# Nanobody substitutions against a lactococcin 972 family bacteriocin

The target was a lactococcin 972 family bacteriocin from Eubacteriales.

Target sequence: MNLKKIGAILTIGGMVISGSYATLSYADNEIGHGSEIITEQVTRKITSGNYDGGYWIRGKSDSNKVVSKYKHYTASKWRASTTNGTGSYHDGGWKTPDKNDNRSLSVSEKLTWTSSGVNKANYDYQK

Starting nanobody sequence: QVQLVESGGGLVQAGGTLKLSCAASGSTSGILYMAWYRQAPGKQRELVASITDSGGTNYADSVKGRFTISKDNAENTLYLRMNSLKPEDTAVYYCKALVRLPGTPGVYWGQGTQVTVSS

Predicted structure:
């Protein structure tokens, strides 16, 4: 277990806004992977930030989809993916830098978030 | 704590098919991902394919469309089906597992299985 991300905690007027469940990530010198269980949140549905040298957007969309969007700042390729409580899987495909080193998000936002079972957002990269 | 044993290697003519297996035993419930690597004589060990605990796959460009990685979770066995084999695929193939352990994750390797593709 390389790193748990503690979600940002913001307290406004006595309300505690919790960012996310614990993020699990693992990597070696060549490939990396991160995952987070996506639950129903009262006030914040989408969370974003830097993870493992990339930018990761994840959560539950307003249209009730499980969301994972990811790009890596230096890796040779990266991918976002999702699963929902029915066991379905979707990914946004592997992305690579263009010839000018522009890097685009891989986007997985097709699976309906389910109230039963486990909904997950994932990212992967290869250095 | 995890033991990996590869099998299914051998000699095959170009264009042929092989299916490699890697049986995982021991503390397998914590496996986070598994992968196939290969090392040809005089070359560095390289990733061939990997599969995550969520089922997402990754392939080296040189094997896309020819090789298929899969895992039987009930038997904790990783597979690599290799079609349209080329002499360039000749290498020792190694199974790798990354395992969640108390503290730091563990990396485990098998002993390797030789694949030789004759022209």
């Amino acid at each position: 277990m390389n790193l748990k991300k503690i979600g940002a905690i913001l307290t406004i007027g006595g309300m505690v806004i919790s960012g996310s469940y614990a993020t699990l990530s693992y990597a070696d010198n060549e490939i990396g992977h991160g995952s987070e269980i996506i639950t129903e949140q009262v006030t914040r549905k989408i969370t974003s930030g830097n993870y493992d040298g990339g930018y990761w957007i994840r959560g539950k969309s307003d249209s009730n989809k499980v969301v994972s969007k990811y790009k890596h700042y230096t890796a040779s390729k990266w991918r976002a993916s999702t699963t929902n409580g029915t066991g379905s899987y979707h990914d946004g495909g592997w992305k690579t830098p263009d010839k000018n080193d522009n890097r685009s998000l891989s986007v997985s936002e097709k699976l309906t978030w389910t109230s039963s079972g486990v909904n997950k957002a994932n990212y992967d990269y290869q250095k | 704590q995890v033991q990996l044993v590869e099998s299914g290697g051998g000699l095959v003519q170009a264009g042929g098919t092989l299916k490699l297996s890697c049986a995982a035993s021991g503390s397998t419930s914590g496996i986070l991902y598994m992968a196939w690597y290969r090392q040809a004589p005089g070359k560095q060990r390289e990733l061939v394919a990997s599969i995550t605990d969520s089922g997402g796959t990754n392939y080296a460009d040189s094997v896309k469309g020819r090789f298929t990685i899969s895992k039987d979770n009930a038997e904790n066995t990783l597979y690599l089906r290799m079609n349209s084999l080329k002499p360039e695929d000749t290498a020792v193939y190694y199974c790798k597992a990354l395992v969640r352990l108390p503290g730091t994750p563990g990396v485990y390797w098998g002993q390797g299985t030789q694949v030789t593709v004759s022209s």

Every structure and binding outcome here was predicted by computation rather than measured.

## N58->G/L98->V

Binder N58, in CDR2, hydrogen-bonded to target K77 and Q126 and rested against W94, while binder L98, in CDR3, lay against target Y26. With both substitutions applied, predicted binding was greatly reduced. The mutant could not be placed reliably. Shortening both side chains probably removed support at separate patches, though their shares of the loss were unclear.

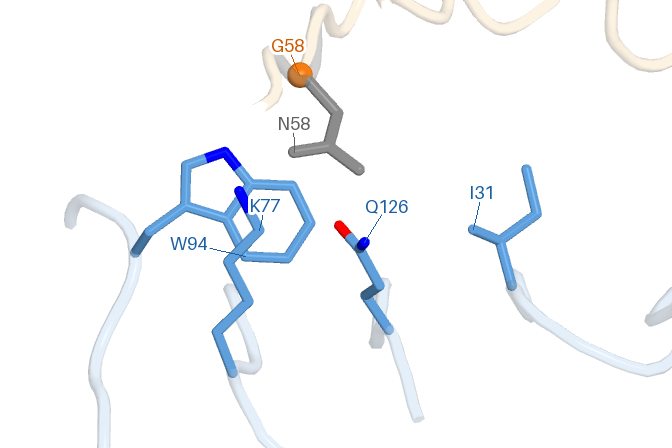
N58->G laid onto the parent pose near target K77, W94 and Q126, with the old side chain gray, the new one orange and target residues blue. In every panel, a dashed line is a polar contact in that particular model; the text follows the consensus of the predictions, so the two can differ.

## N58->Y

Tyrosine replaced binder N58, the partner of target K77, Q126 and W94. The modelled interaction lost much of its strength against the parent sequence, and no dependable pose emerged. Asparagine's compact amide can both donate and accept hydrogen bonds, and a bulky ring probably could not reproduce that geometry.

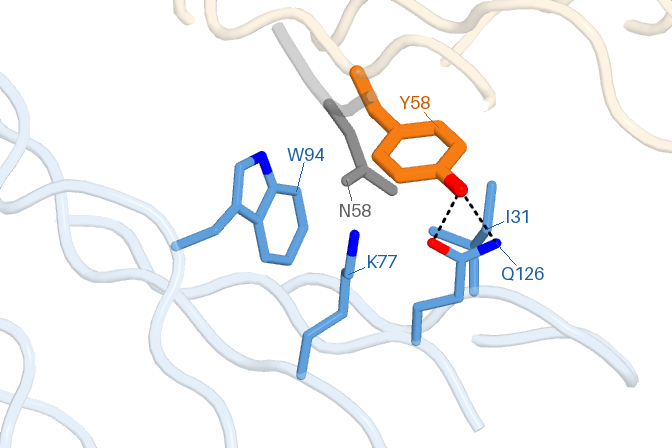
N58->Y beside target I31, K77, W94 and Q126.

## G56->S/Y59->H

In CDR2, binder G56 grazed target R79 and Y89, and binder Y59 made a backbone hydrogen bond to target K77. Changing them to serine and histidine worsened predicted binding sharply and left the new contacts uncertain. Since histidine could in principle keep a backbone bond, crowding at position 56 was a plausible cause, but this pair did not isolate it.

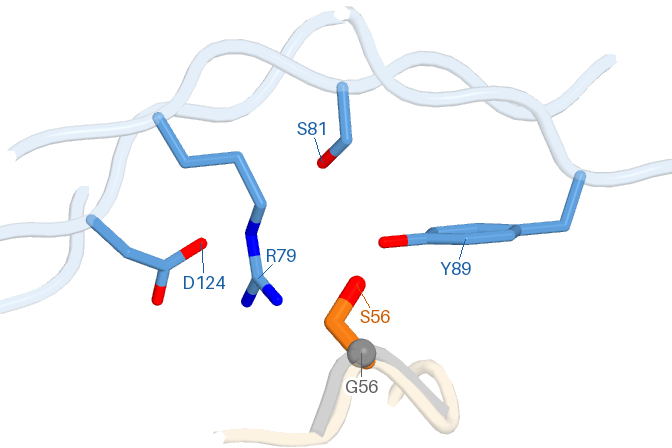
G56->S laid onto the parent pose near target R79, S81, Y89 and D124.

## L98->M

Binder L98, which leaned on target Y26, became methionine. This mutant was predicted to associate less readily than the parent sequence, and its position was unresolved. Both side chains are hydrophobic, so the branched shape of leucine may have suited the aromatic ring better than a longer, more flexible chain.

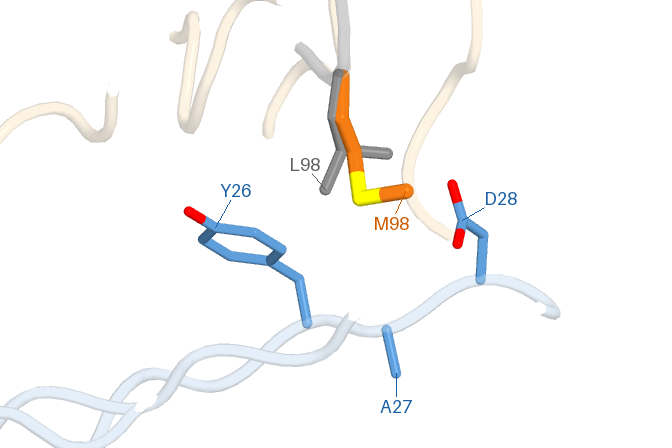
L98->M beside target Y26, A27 and D28.

## D53->G/S54->N

In CDR2, binder D53 hydrogen-bonded to target Y26, and binder S54 brushed target T83, Y89, K120 and N122. The double substitution greatly reduced predicted affinity, leaving no trustworthy pose. Glycine may have loosened the loop while removing an acceptor, or asparagine may have fitted its patch poorly.

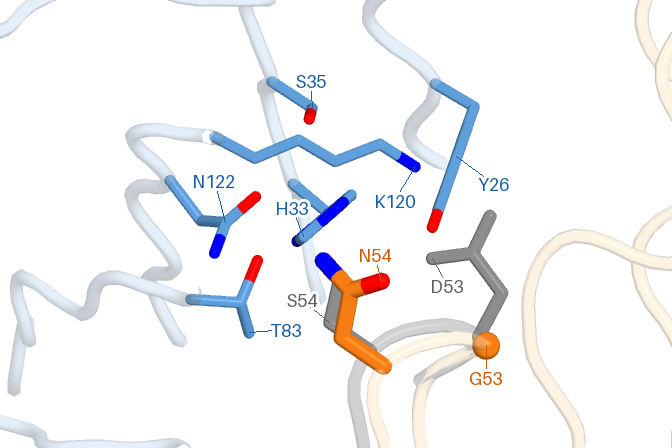
D53->G/S54->N laid onto the parent pose near target Y26, H33, T83 and N122.

## G56->L

Leucine replaced binder G56, which skimmed target R79 and Y89. With this substitution alone, binding was expected to be far weaker, and no convincing complex was modelled. The loop probably needed glycine here, either for a close approach to the target or for a backbone conformation that other residues adopt poorly.

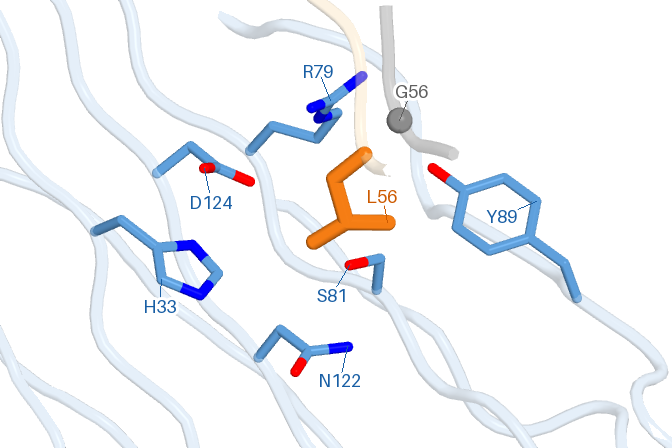
G56->L beside target R79, S81, Y89 and D124.

## S54->V

Binder S54, in light contact with target T83, Y89, K120 and N122, became valine. The computed interaction gained strength, and this mutant became the parent sequence.

V54 made only glancing contact with target H33, Y89, K120 and N122. Elsewhere, binder framework residue L47 settled against target I31, and binder D53 lost its hydrogen bond to target Y26. A small branched hydrophobe may have seated CDR2 better, although its own contacts explained little.

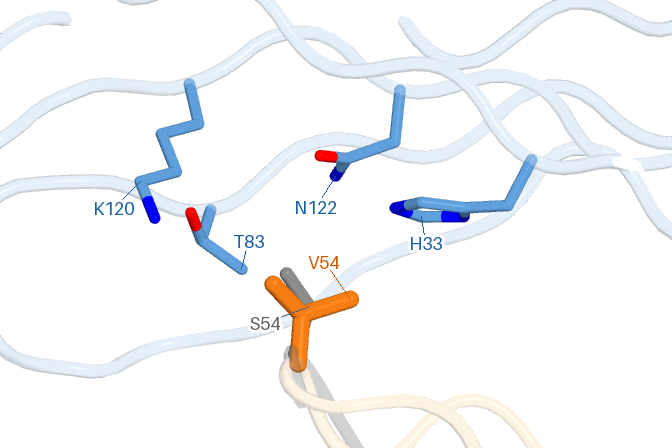
S54->V beside target H33, T83, K120 and N122.

## S50->N/P105->E

Binder S50, in CDR2, just reached target I31, and binder P105, in CDR3, grazed target M1. Introducing asparagine and glutamate improved predicted binding, and both joined V54 in the parent sequence.

The pose shifted, with N50 resting against target I31 and binder L47 giving up that contact. E105 had no stable partner. The longer reach of asparagine offered one explanation, but removing proline could also have relaxed CDR3, so neither substitution earned sole credit.

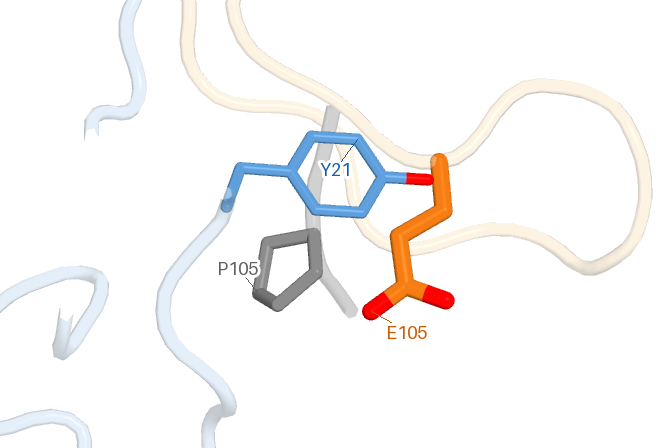
P105->E near target Y21, with the old binder laid onto the new pose.

## G106->N

Binder G106, in CDR3, had no lasting target contact. Its asparagine mutant was predicted to associate about as readily as the parent sequence, which was retained. The pose moved, but N106 also found no steady partner, probably explaining why the added amide mattered little.

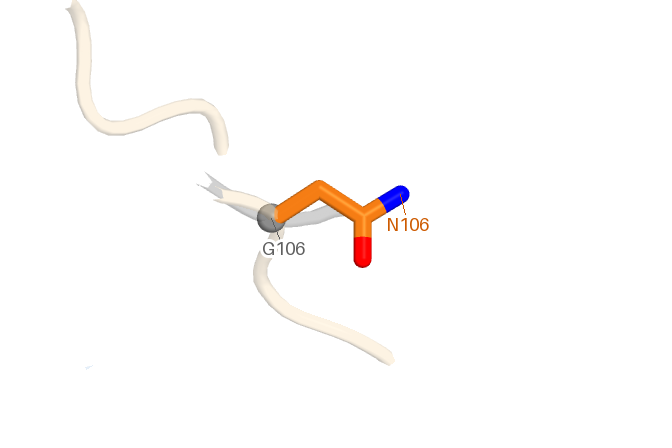
G106->N with the old binder laid onto the new pose and no target residue close enough to draw.

## T52->G/G56->A

In CDR2, binder T52 sat against target H33, while binder G56 brushed target R79 and Y89. These substitutions reduced predicted affinity severely, and the mutant had no reliable placement. Losing the threonine contact could have contributed. So could alanine's methyl group, given the earlier results with serine and leucine at position 56.

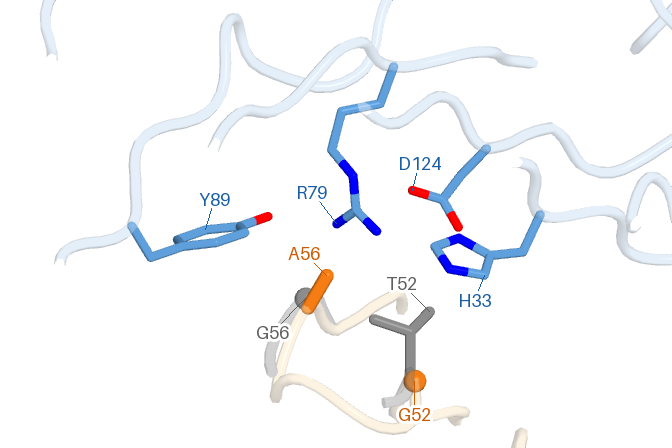
T52->G/G56->A laid onto the parent pose near target H33, R79, Y89 and D124.

## G106->L/V107->D

In CDR3, binder G106 lacked a steady partner, and binder V107 lightly met target I6. With leucine and aspartate in their places, predicted binding fell steeply, and the new contacts could not be established. A charge beside a hydrophobic target residue may have been costly, or leucine may have distorted the loop.

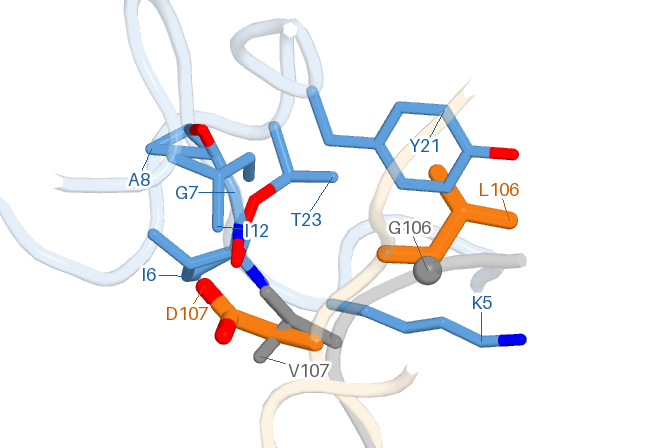
G106->L/V107->D laid onto the parent pose near target K5, I6, I12 and Y21.

## V54->R/V107->A

Binder V54 by now rested against target N122, while binder V107 grazed target I6. The modelled interaction was far weaker than that of the parent sequence, with no clear pose. Arginine may have been too long for the site or repelled by nearby target K120, although trimming V107 could also have mattered.

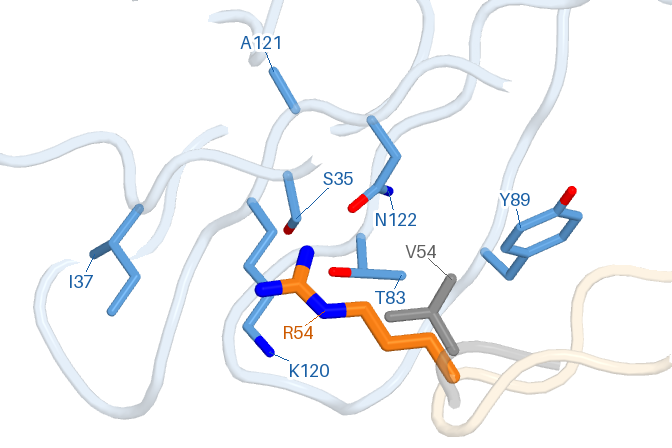
V54->R laid onto the parent pose near target T83, Y89, K120 and N122.

## L32->I

Binder L32, in CDR1, only skimmed target M15 in this parent sequence. Exchanging it for isoleucine left predicted binding about the same, and the substitution was not kept. In a shifted pose, I32 lay against target Y26 and binder framework residue Y37 against target E30. These added contacts brought no evident net benefit.

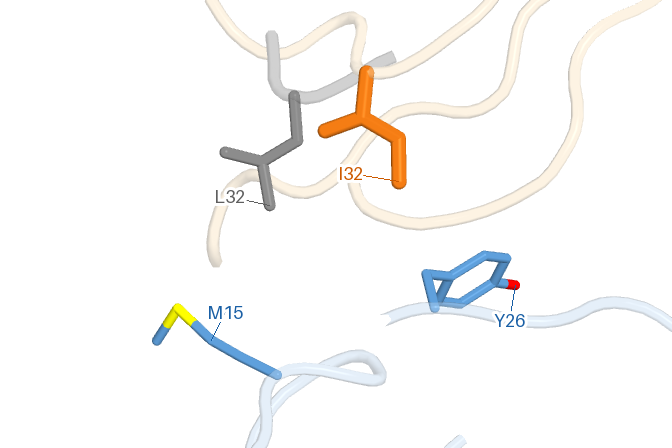
L32->I beside target M15 and Y26.

## G106->N/Y108->F

Neither G106 nor Y108 in the binder's CDR3 held a steady target contact. The double mutant was expected to associate about as readily as the parent sequence and was not carried forward. The pose shifted, N106 brushed target M1, and F108 remained without a partner. The tyrosine hydroxyl therefore seemed dispensable in this setting.

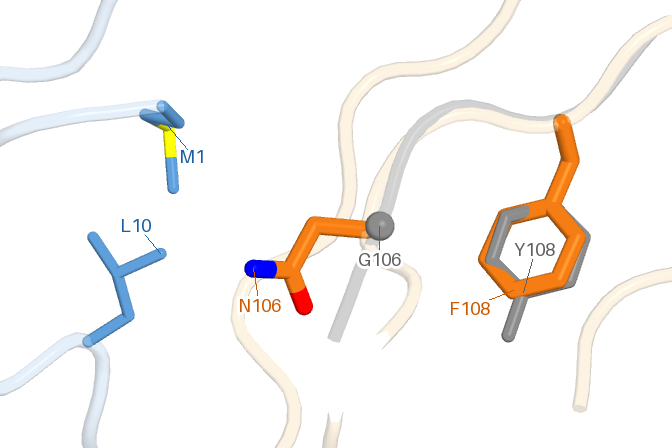
G106->N/Y108->F near target M1 and L10, with the old binder laid onto the new pose.

## Y33->S/T104->S

Binder Y33, in CDR1, lay against target I31, whereas binder T104, in CDR3, had no stable contact. The two serine substitutions enhanced predicted affinity and entered the parent sequence.

The binder repositioned, bringing both its S33 and its E105 against target Y26, while S104 stayed unengaged. Removing the large ring may have let CDR1 and CDR3 close around target Y26, but an effect of S104 on loop shape could not be excluded.

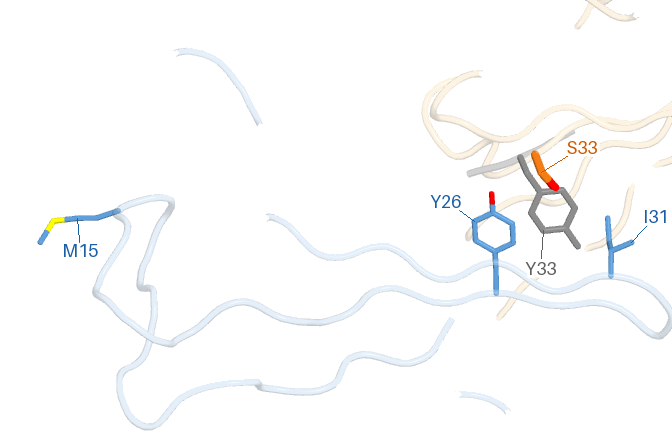
Y33->S beside target M15, Y26 and I31.

## Y59->V/G106->N

Binder Y59 now only grazed target K77, and binder G106 still lacked a partner. With valine and asparagine introduced, predicted binding was greatly reduced, and no credible pose remained. Such sparse contacts did not explain the loss. Tyrosine may have braced the segment carrying binder N58, consistent with the earlier histidine mutant, but position 59 was never changed alone.

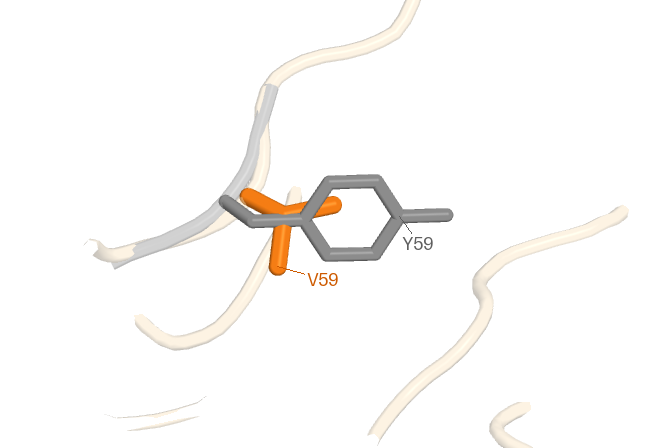
Y59->V laid onto the parent pose, with no target residue close enough to draw.

## L32->I/G106->N

In this parent sequence, binder L32 rested on target Y26 and made a backbone hydrogen bond to it, while binder G106 had no steady contact. The computed interaction lost much of its strength, and the mutant's placement was uncertain.

Each substitution had been neutral alone in an earlier parent sequence. With L32 engaging target Y26, isoleucine's branch near the backbone may have become harder to accommodate. Alternatively, N106, shared with the preceding mutant, may no longer have suited CDR3. Tolerance of single changes in one background did not guarantee tolerance of the pair in another.

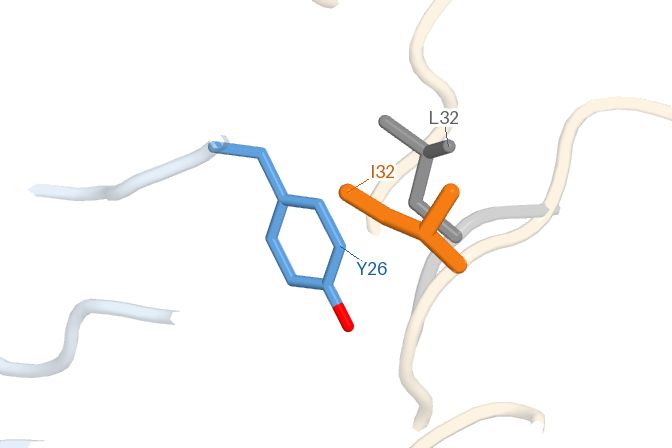
L32->I laid onto the parent pose near target Y26.

## Y33->S/S50->N/S54->V/T104->S/P105->E

The best design overall carried these five substitutions. It was predicted to bind far better than the starting nanobody, with moderate confidence in the modelled interface.

Final sequence: QVQLVESGGGLVQAGGTLKLSCAASGSTSGILSMAWYRQAPGKQRELVANITDVGGTNYADSVKGRFTISKDNAENTLYLRMNSLKPEDTAVYYCKALVRLPGSEGVYWGQGTQVTVSS

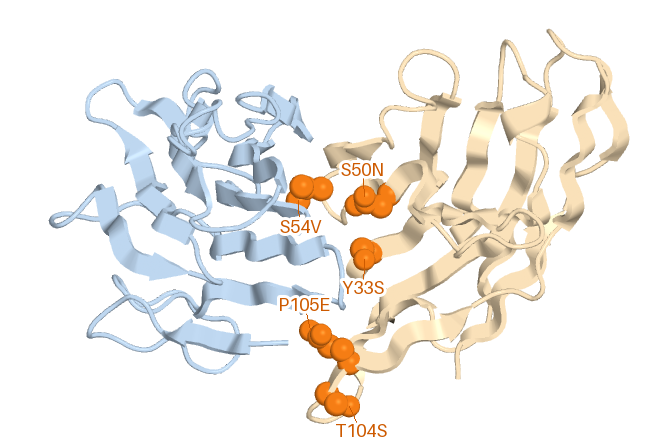
The final complex, with the target pale blue, the binder pale orange and side chains that differ from the start as orange spheres.

## What the predictions favored

Target Y26 was a focus of the final interface, contacted by binder L32, S33, L98 and E105. The predictions favored leucine over methionine at 98 and supported keeping leucine at 32, with a small serine at 33 in the company of S104. Binder R100 and E105 lay against target M1, and E105 also hydrogen-bonded to its backbone. Binder K96 formed a salt bridge with target D28, while binder Y37 and L47 met target E30 through a hydrogen bond and packing, respectively. Positions 37, 47, 96 and 100 were never varied, so their preferences remained untested.

In CDR2, the predictions favored compact side chains: N50 against target I31, T52 and hydrogen-bonding D53 at target H33, and hydrophobic V54 against target T83 and N122. Of the retained substitutions, only S54->V was shown to help by itself. Glycine was preferred at 56, beside the backbone hydrogen bonds from binder T57 to target R79 and W94. Position 58 was best served by asparagine, whose amide bridged target K77 and Q126.

The predictions argued most directly against leucine at binder position 56, tyrosine at 58 and methionine at 98. On the weaker evidence of paired substitutions, they also discouraged even small side chains at 56, glycine at 52, 53 or 58, asparagine or arginine at 54, valine at 98, and replacing Y59 or V107. In the final background, they favored leaving L32 and G106 in place.